Q: The target is large ribosomal subunit protein bL25 (rplY) from Marinomonas sp.

Target sequence: MSLSINAVARTQEGKGASRRLRNEGLVPAVIYGGETAPVSISFKDNELLKAVGTPGFLTGLVEVTVEGKTEQVLVKALQRHPSTGAVMHMDLQRAQADKAITTRVPLSFINAAQSEGVSKQGGRLTVESKLAEVRCLPANLPEVLTVDVIKGQLDQIFHLSDVILPEGVELVSLLKGEDHDQPIARIGKSKR

Starting antibody Fv, numbered sequentially along each chain: VH: QVQLVQSGAEVKKPGASVKLSCKASGYTFTKYYINWVRQAPGKGLEWIARINPNSGKTYYNEKFKGRATLTADKSTSTAYMQLSSLRSEDTAVYFCARDTYYYDSGLYPEYFDYWGQGTTVTVSS VL: DIVMTQSPSSLSASVGDRVTITCKASQDISSYVAWYQQKPGKAPKALIYAASSLQSGVPDRFTGSGSGTDFTLTISSLQPEDFADYFCQQSYDTPYTFGGGTKVEIK

Predicted structure:
Amino acid sequence: MSLSINAVARTQEGKGASRRLRNEGLVPAVIYGGETAPVSISFKDNELLKAVGTPGFLTGLVEVTVEGKTEQVLVKALQRHPSTGAVMHMDLQRAQADKAITTRVPLSFINAAQSEGVSKQGGRLTVESKLAEVRCLPANLPEVLTVDVIKGQLDQIFHLSDVILPEGVELVSLLKGEDHDQPIARIGKSKR
Amino acid sequence: QVQLVQSGAEVKKPGASVKLSCKASGYTFTKYYINWVRQAPGKGLEWIARINPNSGKTYYNEKFKGRATLTADKSTSTAYMQLSSLRSEDTAVYFCARDTYYYDSGLYPEYFDYWGQGTTVTVSS
Amino acid sequence: DIVMTQSPSSLSASVGDRVTITCKASQDISSYVAWYQQKPGKAPKALIYAASSLQSGVPDRFTGSGSGTDFTLTISSLQPEDFADYFCQQSYDTPYTFGGGTKVEIK
Repeated sequence: MSLSINAVARTQEGKGASRRLRNEGLVPAVIYGGETAPVSISFKDNELLKAVGTPGFLTGLVEVTVEGKTEQVLVKALQRHPSTGAVMHMDLQRAQADKAITTRVPLSFINAAQSEGVSKQGGRLTVESKLAEVRCLPANLPEVLTVDVIKGQLDQIFHLSDVILPEGVELVSLLKGEDHDQPIARIGKSKR
Repeated sequence: QVQLVQSGAEVKKPGASVKLSCKASGYTFTKYYINWVRQAPGKGLEWIARINPNSGKTYYNEKFKGRATLTADKSTSTAYMQLSSLRSEDTAVYFCARDTYYYDSGLYPEYFDYWGQGTTVTVSS
Repeated sequence: DIVMTQSPSSLSASVGDRVTITCKASQDISSYVAWYQQKPGKAPKALIYAASSLQSGVPDRFTGSGSGTDFTLTISSLQPEDFADYFCQQSYDTPYTFGGGTKVEIK
């Protein structure tokens, strides 16, 4: 699985220039962050369409090659056409190996069916958050974070502090204190 | 309509304490945090602390820890900040502000959506 | 502490001008940025939250953009009531910190 894409540098900006690029089958984007100035680029629409359909492209590190120079980036914003869903614009943040990044990572809840709350007490796991925002160095960015609910009981609420964290990964909400340990899932009775 | 109404201006000498109040109305007081922010004359804004009015749990800017004390009274929907050992550099307008975070609100970044009118505290010898 | 470096510190502009104010965070703070307007003798008023979301009751000539470390507030067509001080604020980590402010003056 390749998380890379080629791009072309652009010097024309603004809504008129962006419309002309899209009419030529190109999607405007900006690479920003780090110690260097923002760089305006464009992607070929067909190449970008294939890339955004690749698992990890929108949530993980991507290599973008511009005029033979490769940068590691994260997709930070994506604008889609409201009726067609076509990507209209992308914002990309440079990832530097020695500087922490902040991004959203999927949560995976495991062992719900085997928990006493679900298997014996008539409960159902309701997931309230599918993503968690993390801070880590680029090399430590996980593809997914696991919440093991095997010990869950009926009416139990799981929180961000229940997420299994790899070394070097912090949950952003918990940086602000234990009162930001928000709920992410619960085992509750069936809706009546 | 959400309102935060603060107590009146205070003039204090160095070494004294001041206790400011912030009365909330127009919403469920215990569902939102209250933050305190000050602005010295001609200066920017400085965050002091926040309180969860439901639990009474507090978080302080380290610069003010040991001098600032936040409390909240659920029965009157009023938040308080006491600042002790006052110095001339504590001269400022002190604001209370409602935090948009509440326990089950999800992942949205919080901000201060409603502010009190401010209380001027003057510390002079 | 996260430092919010706001620029410019002041600017003069005419009614109808496009005004741009920037904040740079000392680290990646995702979209944990709000923008406030403050008129003399008044409390700050929220304009933008989550970097780009418009607060209810705020005119749509105010737009916010950015993520990560670089953030921008734009006023597309300056009105007489828009001369004021403007502040960015991060809510990523405590202590919450504000930019140094930008005074917008109508010339």

A: All structures and binding outcomes here are computed predictions, and none has been checked by experiment.

Q: What does VL Y96S, in CDR-L3, do?

A: It is predicted to impair binding, so the starting Fv remains the working design. VL Tyr96 rests against target Lys176, whereas serine makes no lasting contact. The small side chain probably cannot replace the surface that the ring offers the lysine.

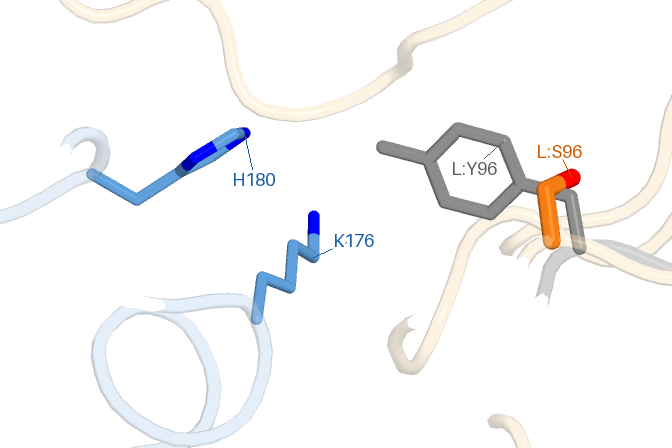
VL Y96S near target Lys176 and His180, with the old side chain gray, the new one orange and target residues blue. In every panel, a dashed line is a polar contact in that particular model; the description keeps to bonds found in a majority of the models.

Q: And VH Y101I, in CDR-H3?

A: That variant is predicted to bind worse and is dropped. VH Tyr101 hydrogen-bonds to the backbone of target Asp179 and lies against His180, and isoleucine keeps neither contact. A shorter, branched side chain seems unable to reach this target loop.

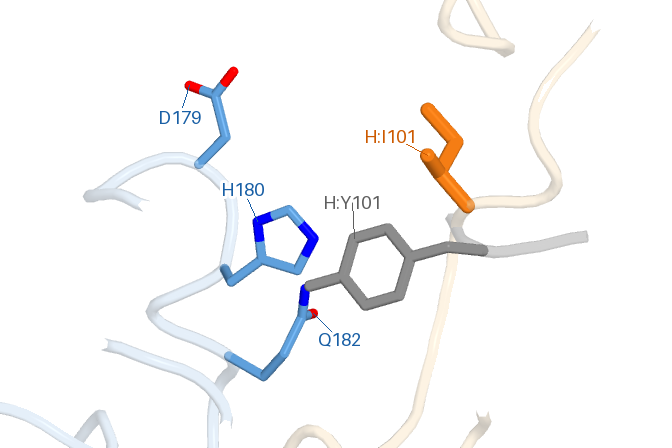
VH Y101I with target Asp179, His180 and Gln182.

Q: What about VH S55R + P109D?

A: The pair is predicted to be neutral and is not kept. Neither position, in CDR-H2 and CDR-H3 respectively, engages the target before or after. Elsewhere, VH Tyr103 gains hydrogen bonds to target Asp181 and Gln182 while VH Lys57 loses its salt bridge to target Glu178, changes that may offset each other.

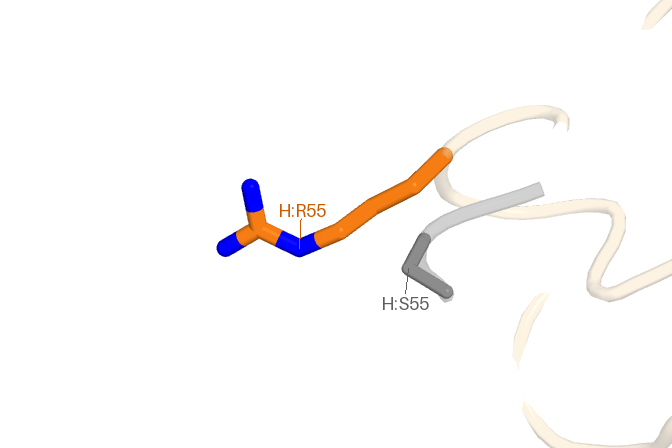
VH S55R, with no target residue close enough to draw.

Q: How does VL T94Y fare?

A: It is expected to enhance affinity slightly and enters the working design. In CDR-L3, threonine only grazes target Leu175 and Lys176, while tyrosine settles against Lys176, plausibly covering more of its hydrocarbon stem. VL Asp28 also gains a salt bridge to target Lys76, though CDR-H2 loses some packing.

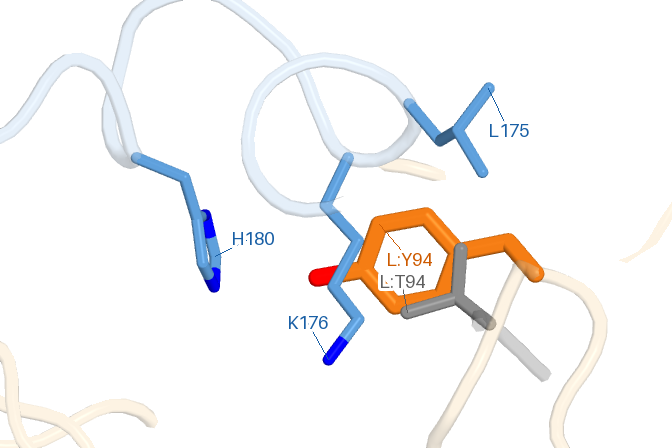
VL T94Y beside target Leu175, Lys176 and His180.

Q: What happens with VH G106L?

A: Predicted binding is essentially unchanged, so glycine stays. Its backbone hydrogen bond from CDR-H3 to target Gln182 gives way to a glancing leucine contact. Neighbouring VH Leu107 now meets target Ser173 and Gln182, which may compensate.

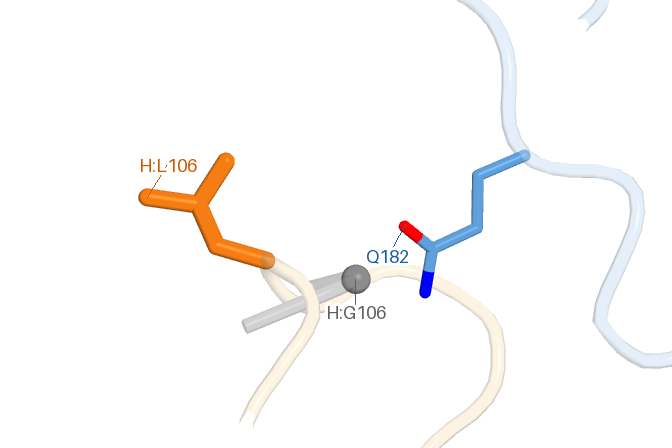
VH G106L with target Gln182.

Q: What comes of VH S105P + VL Y94T?

A: This step is predicted to be deleterious and is discarded. Proline in CDR-H3 just brushes target Gln182, where serine had no stable contact, and the restored VL Thr94 still touches target Lys176. VH Tyr33 and Asn52 lose hydrogen bonds to the side chain of target Asp179. Giving up the tyrosine ring may contribute, but the two substitutions cannot be separated here.

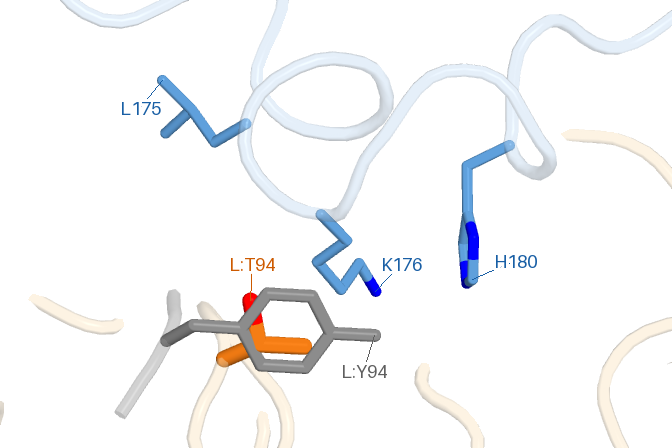
VL Y94T with target Leu175, Lys176 and His180.

Q: And VH Y101W + D104E?

A: Together they are predicted to be neutral, leaving the working design as it is. Tryptophan lies against target Asp179 and His180 but lacks tyrosine's hydrogen bond to the Asp179 backbone. VH position 104 makes no lasting contact with either acid. Set beside the isoleucine result, this suggests that a large aromatic ring supplies much of what VH position 101 needs.

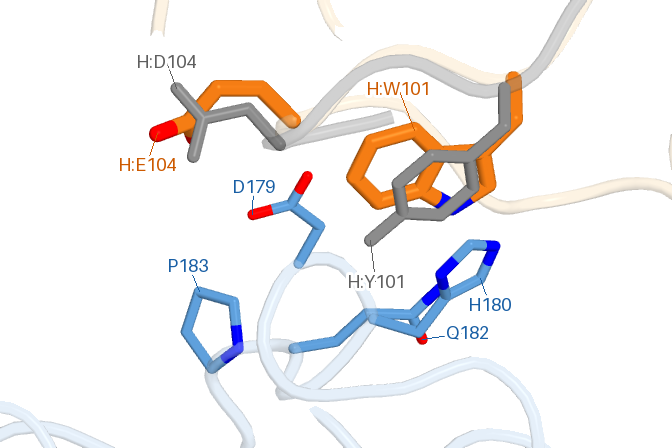
VH Y101W + D104E with target Asp179, His180, Gln182 and Pro183.

Q: What does VL S31N, in CDR-L1, do?

A: It is predicted to improve binding slightly and is carried forward. Neither serine nor asparagine holds a contact with the target. VH Tyr103 gains a hydrogen bond to the backbone of target Asp181, but other polar links disappear, so the contacts do not explain the gain.

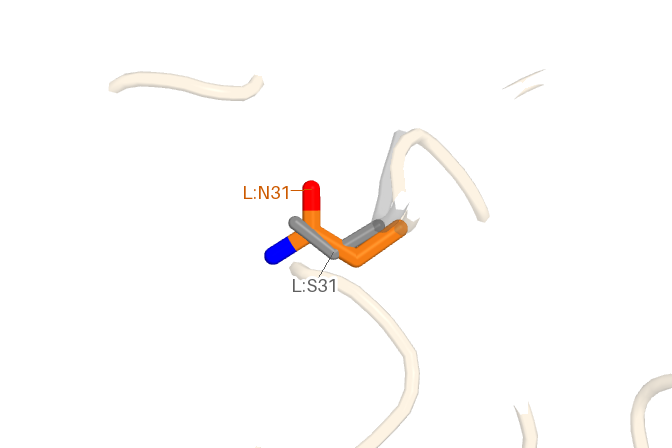
VL S31N, with no target residue near enough to show.

Q: How about VH Y101W + VL N31S + VL Y94T?

A: The combination is expected to reduce affinity and is set aside. Tryptophan stays against target His180 without the hydrogen bond to the Asp179 backbone. VL Thr94 gives up the packing on target Lys176 and only skims Leu175, while VL position 31 remains out of contact. Undoing both earlier small gains could account for the result without implicating tryptophan.

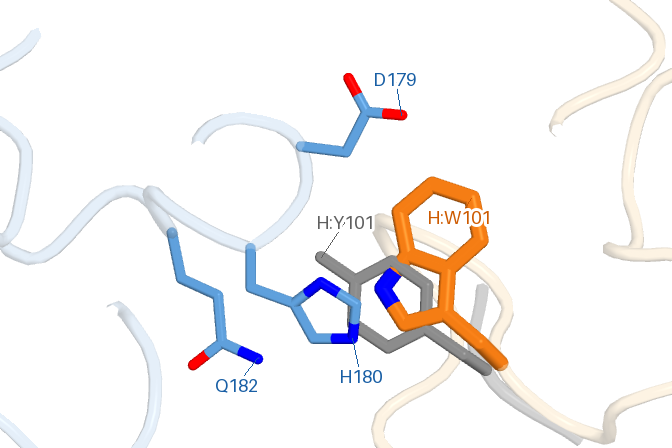
VH Y101W near target Asp179, His180 and Gln182.

Q: What follows from VH S105P + VL A34N?

A: This variant is predicted to bind worse, with some doubt, and is not adopted. Unlike serine, proline nestles against target Gln182 and Pro183, but VH Tyr103 loses its contacts with target Pro183 and His159. VL position 34, in CDR-L1, stays clear of the target in both forms. Proline's rigid backbone may rearrange CDR-H3, although an indirect effect of the asparagine is also possible.

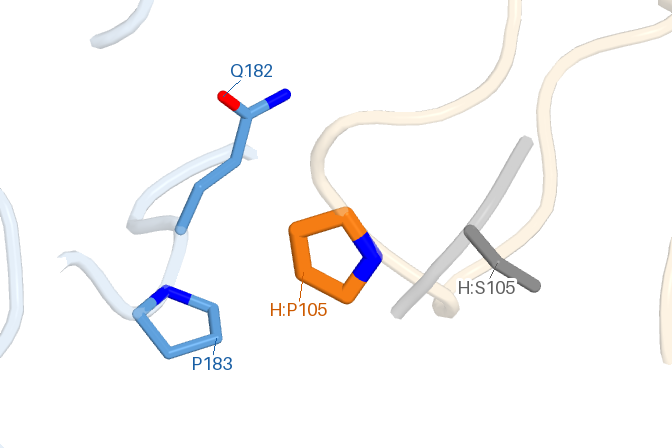
VH S105P with target Gln182 and Pro183, the old binder overlaid on the new pose.

Q: And VH Y101W + VL Y94T, with VL Asn31 left in place?

A: The step is tentatively predicted to impair binding, so neither substitution is kept. Here tryptophan preserves both the hydrogen bond to target Asp179's backbone and the contact with His180, while threonine hardly reaches target Lys176. Poorer cover of that lysine is one possible cause. Another is the loss of salt bridges from VH Arg50 and Lys57 to target Asp179 and Glu178.

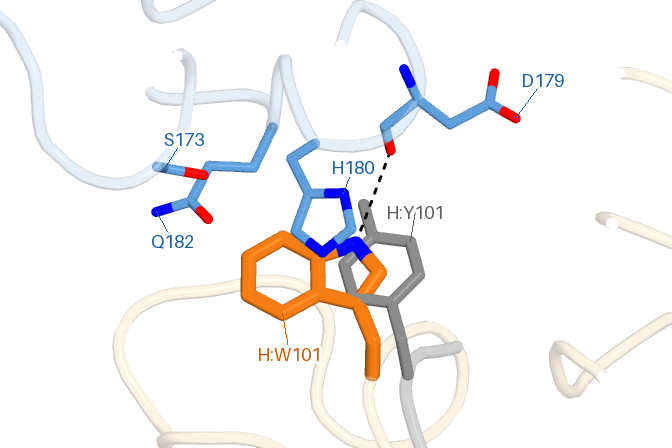
VH Y101W among target Ser173, Asp179, His180 and Gln182.

Q: What about VL D93E + Y94T?

A: This pair is predicted to improve binding, and both join the working design. VL Asp93 only leans on target Leu175. Glutamate keeps that contact and adds a salt bridge to target Arg135, presumably because it reaches one carbon further. VL Thr94 touches target Lys176, as tyrosine does, and now also hydrogen-bonds to the Leu175 backbone.

Nearby, VL Gln27 gains a hydrogen bond to target Arg135, though VH Glu110 loses its salt bridge to target Lys176. Since the earlier steps containing Y94T bring no gain, glutamate is the likelier driver, but it is not tested alone and the two may cooperate.

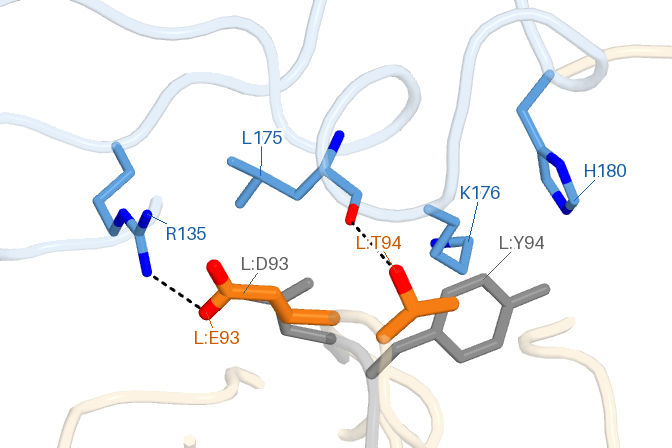
VL D93E + Y94T with target Arg135, Leu175, Lys176 and His180.

Q: How does VH Y101W + S105P fare?

A: It is expected to reduce affinity and is dropped. In the working design, VH Tyr101 now lies against target His180 and Gln182 and hydrogen-bonds to the latter. Tryptophan keeps only the packing. Proline gains a contact with target Glu128 that serine lacks, while VL Gln27 and Thr94 lose hydrogen bonds to target Arg135 and Leu175. This suggests that altering CDR-H3 can shift the fit of VL too.

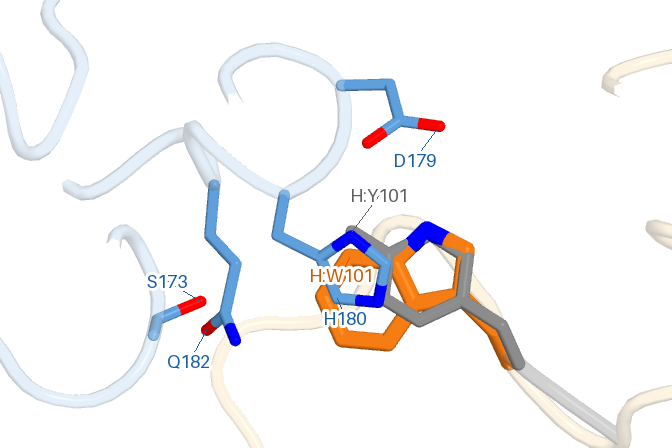
VH Y101W beside target Ser173, Asp179, His180 and Gln182.

Q: What happens with VL Q27Y + T94Y?

A: The pair is predicted to be deleterious, so the working design stands. In CDR-L1, Tyr27 retains glutamine's hydrogen bond to target Arg135 and adds packing against it and Ala100. VL Tyr94 still meets target Lys176 but forfeits threonine's hydrogen bonds to the Leu175 backbone. That may be why T94Y helps earlier, when there are no such bonds to lose, although Q27Y could share the cost here.

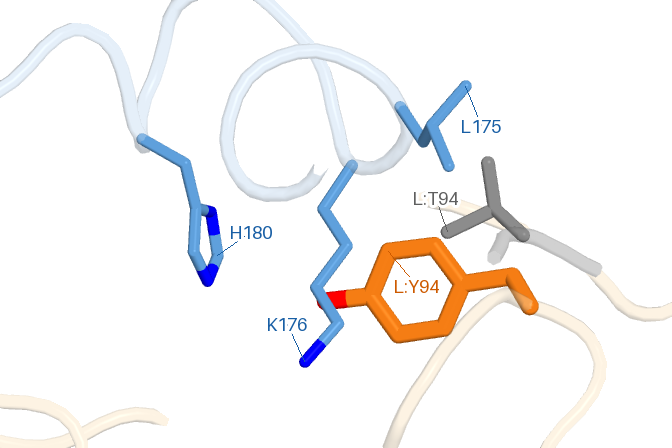
VL T94Y near target Leu175, Lys176 and His180.

Q: And VH Y101W + G106S?

A: The predicted effect is neutral, and neither is retained. Tryptophan again covers target His180 and Gln182 without tyrosine's hydrogen bond, and VH position 106 has no stable contact as glycine or serine. That hydrogen bond therefore looks dispensable, which casts suspicion on the proline in VH Y101W + S105P.

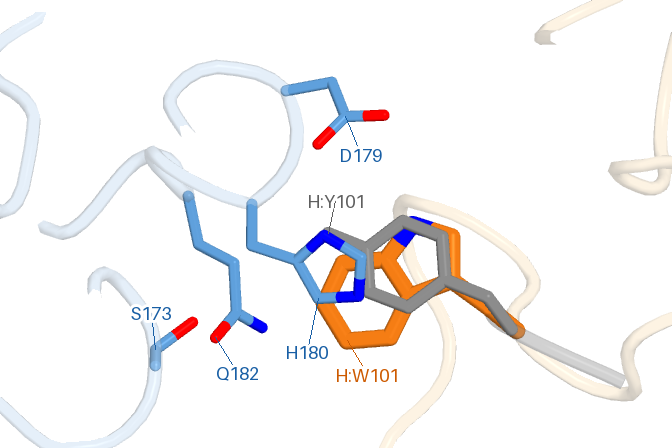
VH Y101W with target Ser173, Asp179, His180 and Gln182.

Q: Which design comes out best overall?

A: It is the starting Fv with VL S31N + D93E, VL position 94 having returned to threonine. It is predicted to bind far better than the start, with moderate confidence in the modelled interface.

Final sequence: VH: QVQLVQSGAEVKKPGASVKLSCKASGYTFTKYYINWVRQAPGKGLEWIARINPNSGKTYYNEKFKGRATLTADKSTSTAYMQLSSLRSEDTAVYFCARDTYYYDSGLYPEYFDYWGQGTTVTVSS VL: DIVMTQSPSSLSASVGDRVTITCKASQDISNYVAWYQQKPGKAPKALIYAASSLQSGVPDRFTGSGSGTDFTLTISSLQPEDFADYFCQQSYETPYTFGGGTKVEIK

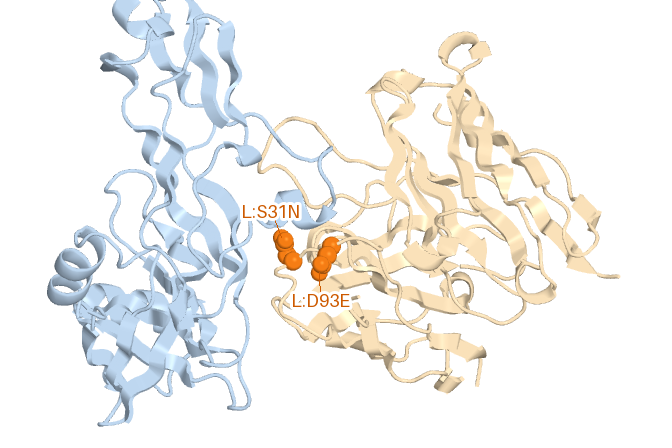
The final complex, with the target pale blue, the binder pale orange and side chains that differ from the start as orange spheres.

Q: What does this target want from a binder?

A: The predictions favor gripping the target from Leu175 to Pro183 while also engaging its strand residues Thr102, Glu133 and Arg135. In VL, they favor Glu93 reaching target Arg135, paired with Thr94 bonding to the target's Leu175 backbone and supported by VL Gln27. Tyrosine suits VL position 96, against target Lys176, and VL Asn31 brings a small, unexplained predicted benefit. VH position 101 appears to need an aromatic ring against target His180, with tryptophan sometimes tolerated but showing no advantage.

The modelled interface also rests on VL Tyr32 and Tyr92 along the target's strands, VH Arg50 and Lys57 opposite the target's acidic Asp179 and Glu178, and VH Glu110 by target Lys176 and His180, though no substitution tests these.

The predictions argue against serine at VL 96 and isoleucine at VH 101. Less firmly, because the evidence comes from combinations, they disfavor proline at VH 105 and tyrosines at VL 27 and 94 once Glu93 is present. Added packing at one position may not repay the polar contacts lost elsewhere.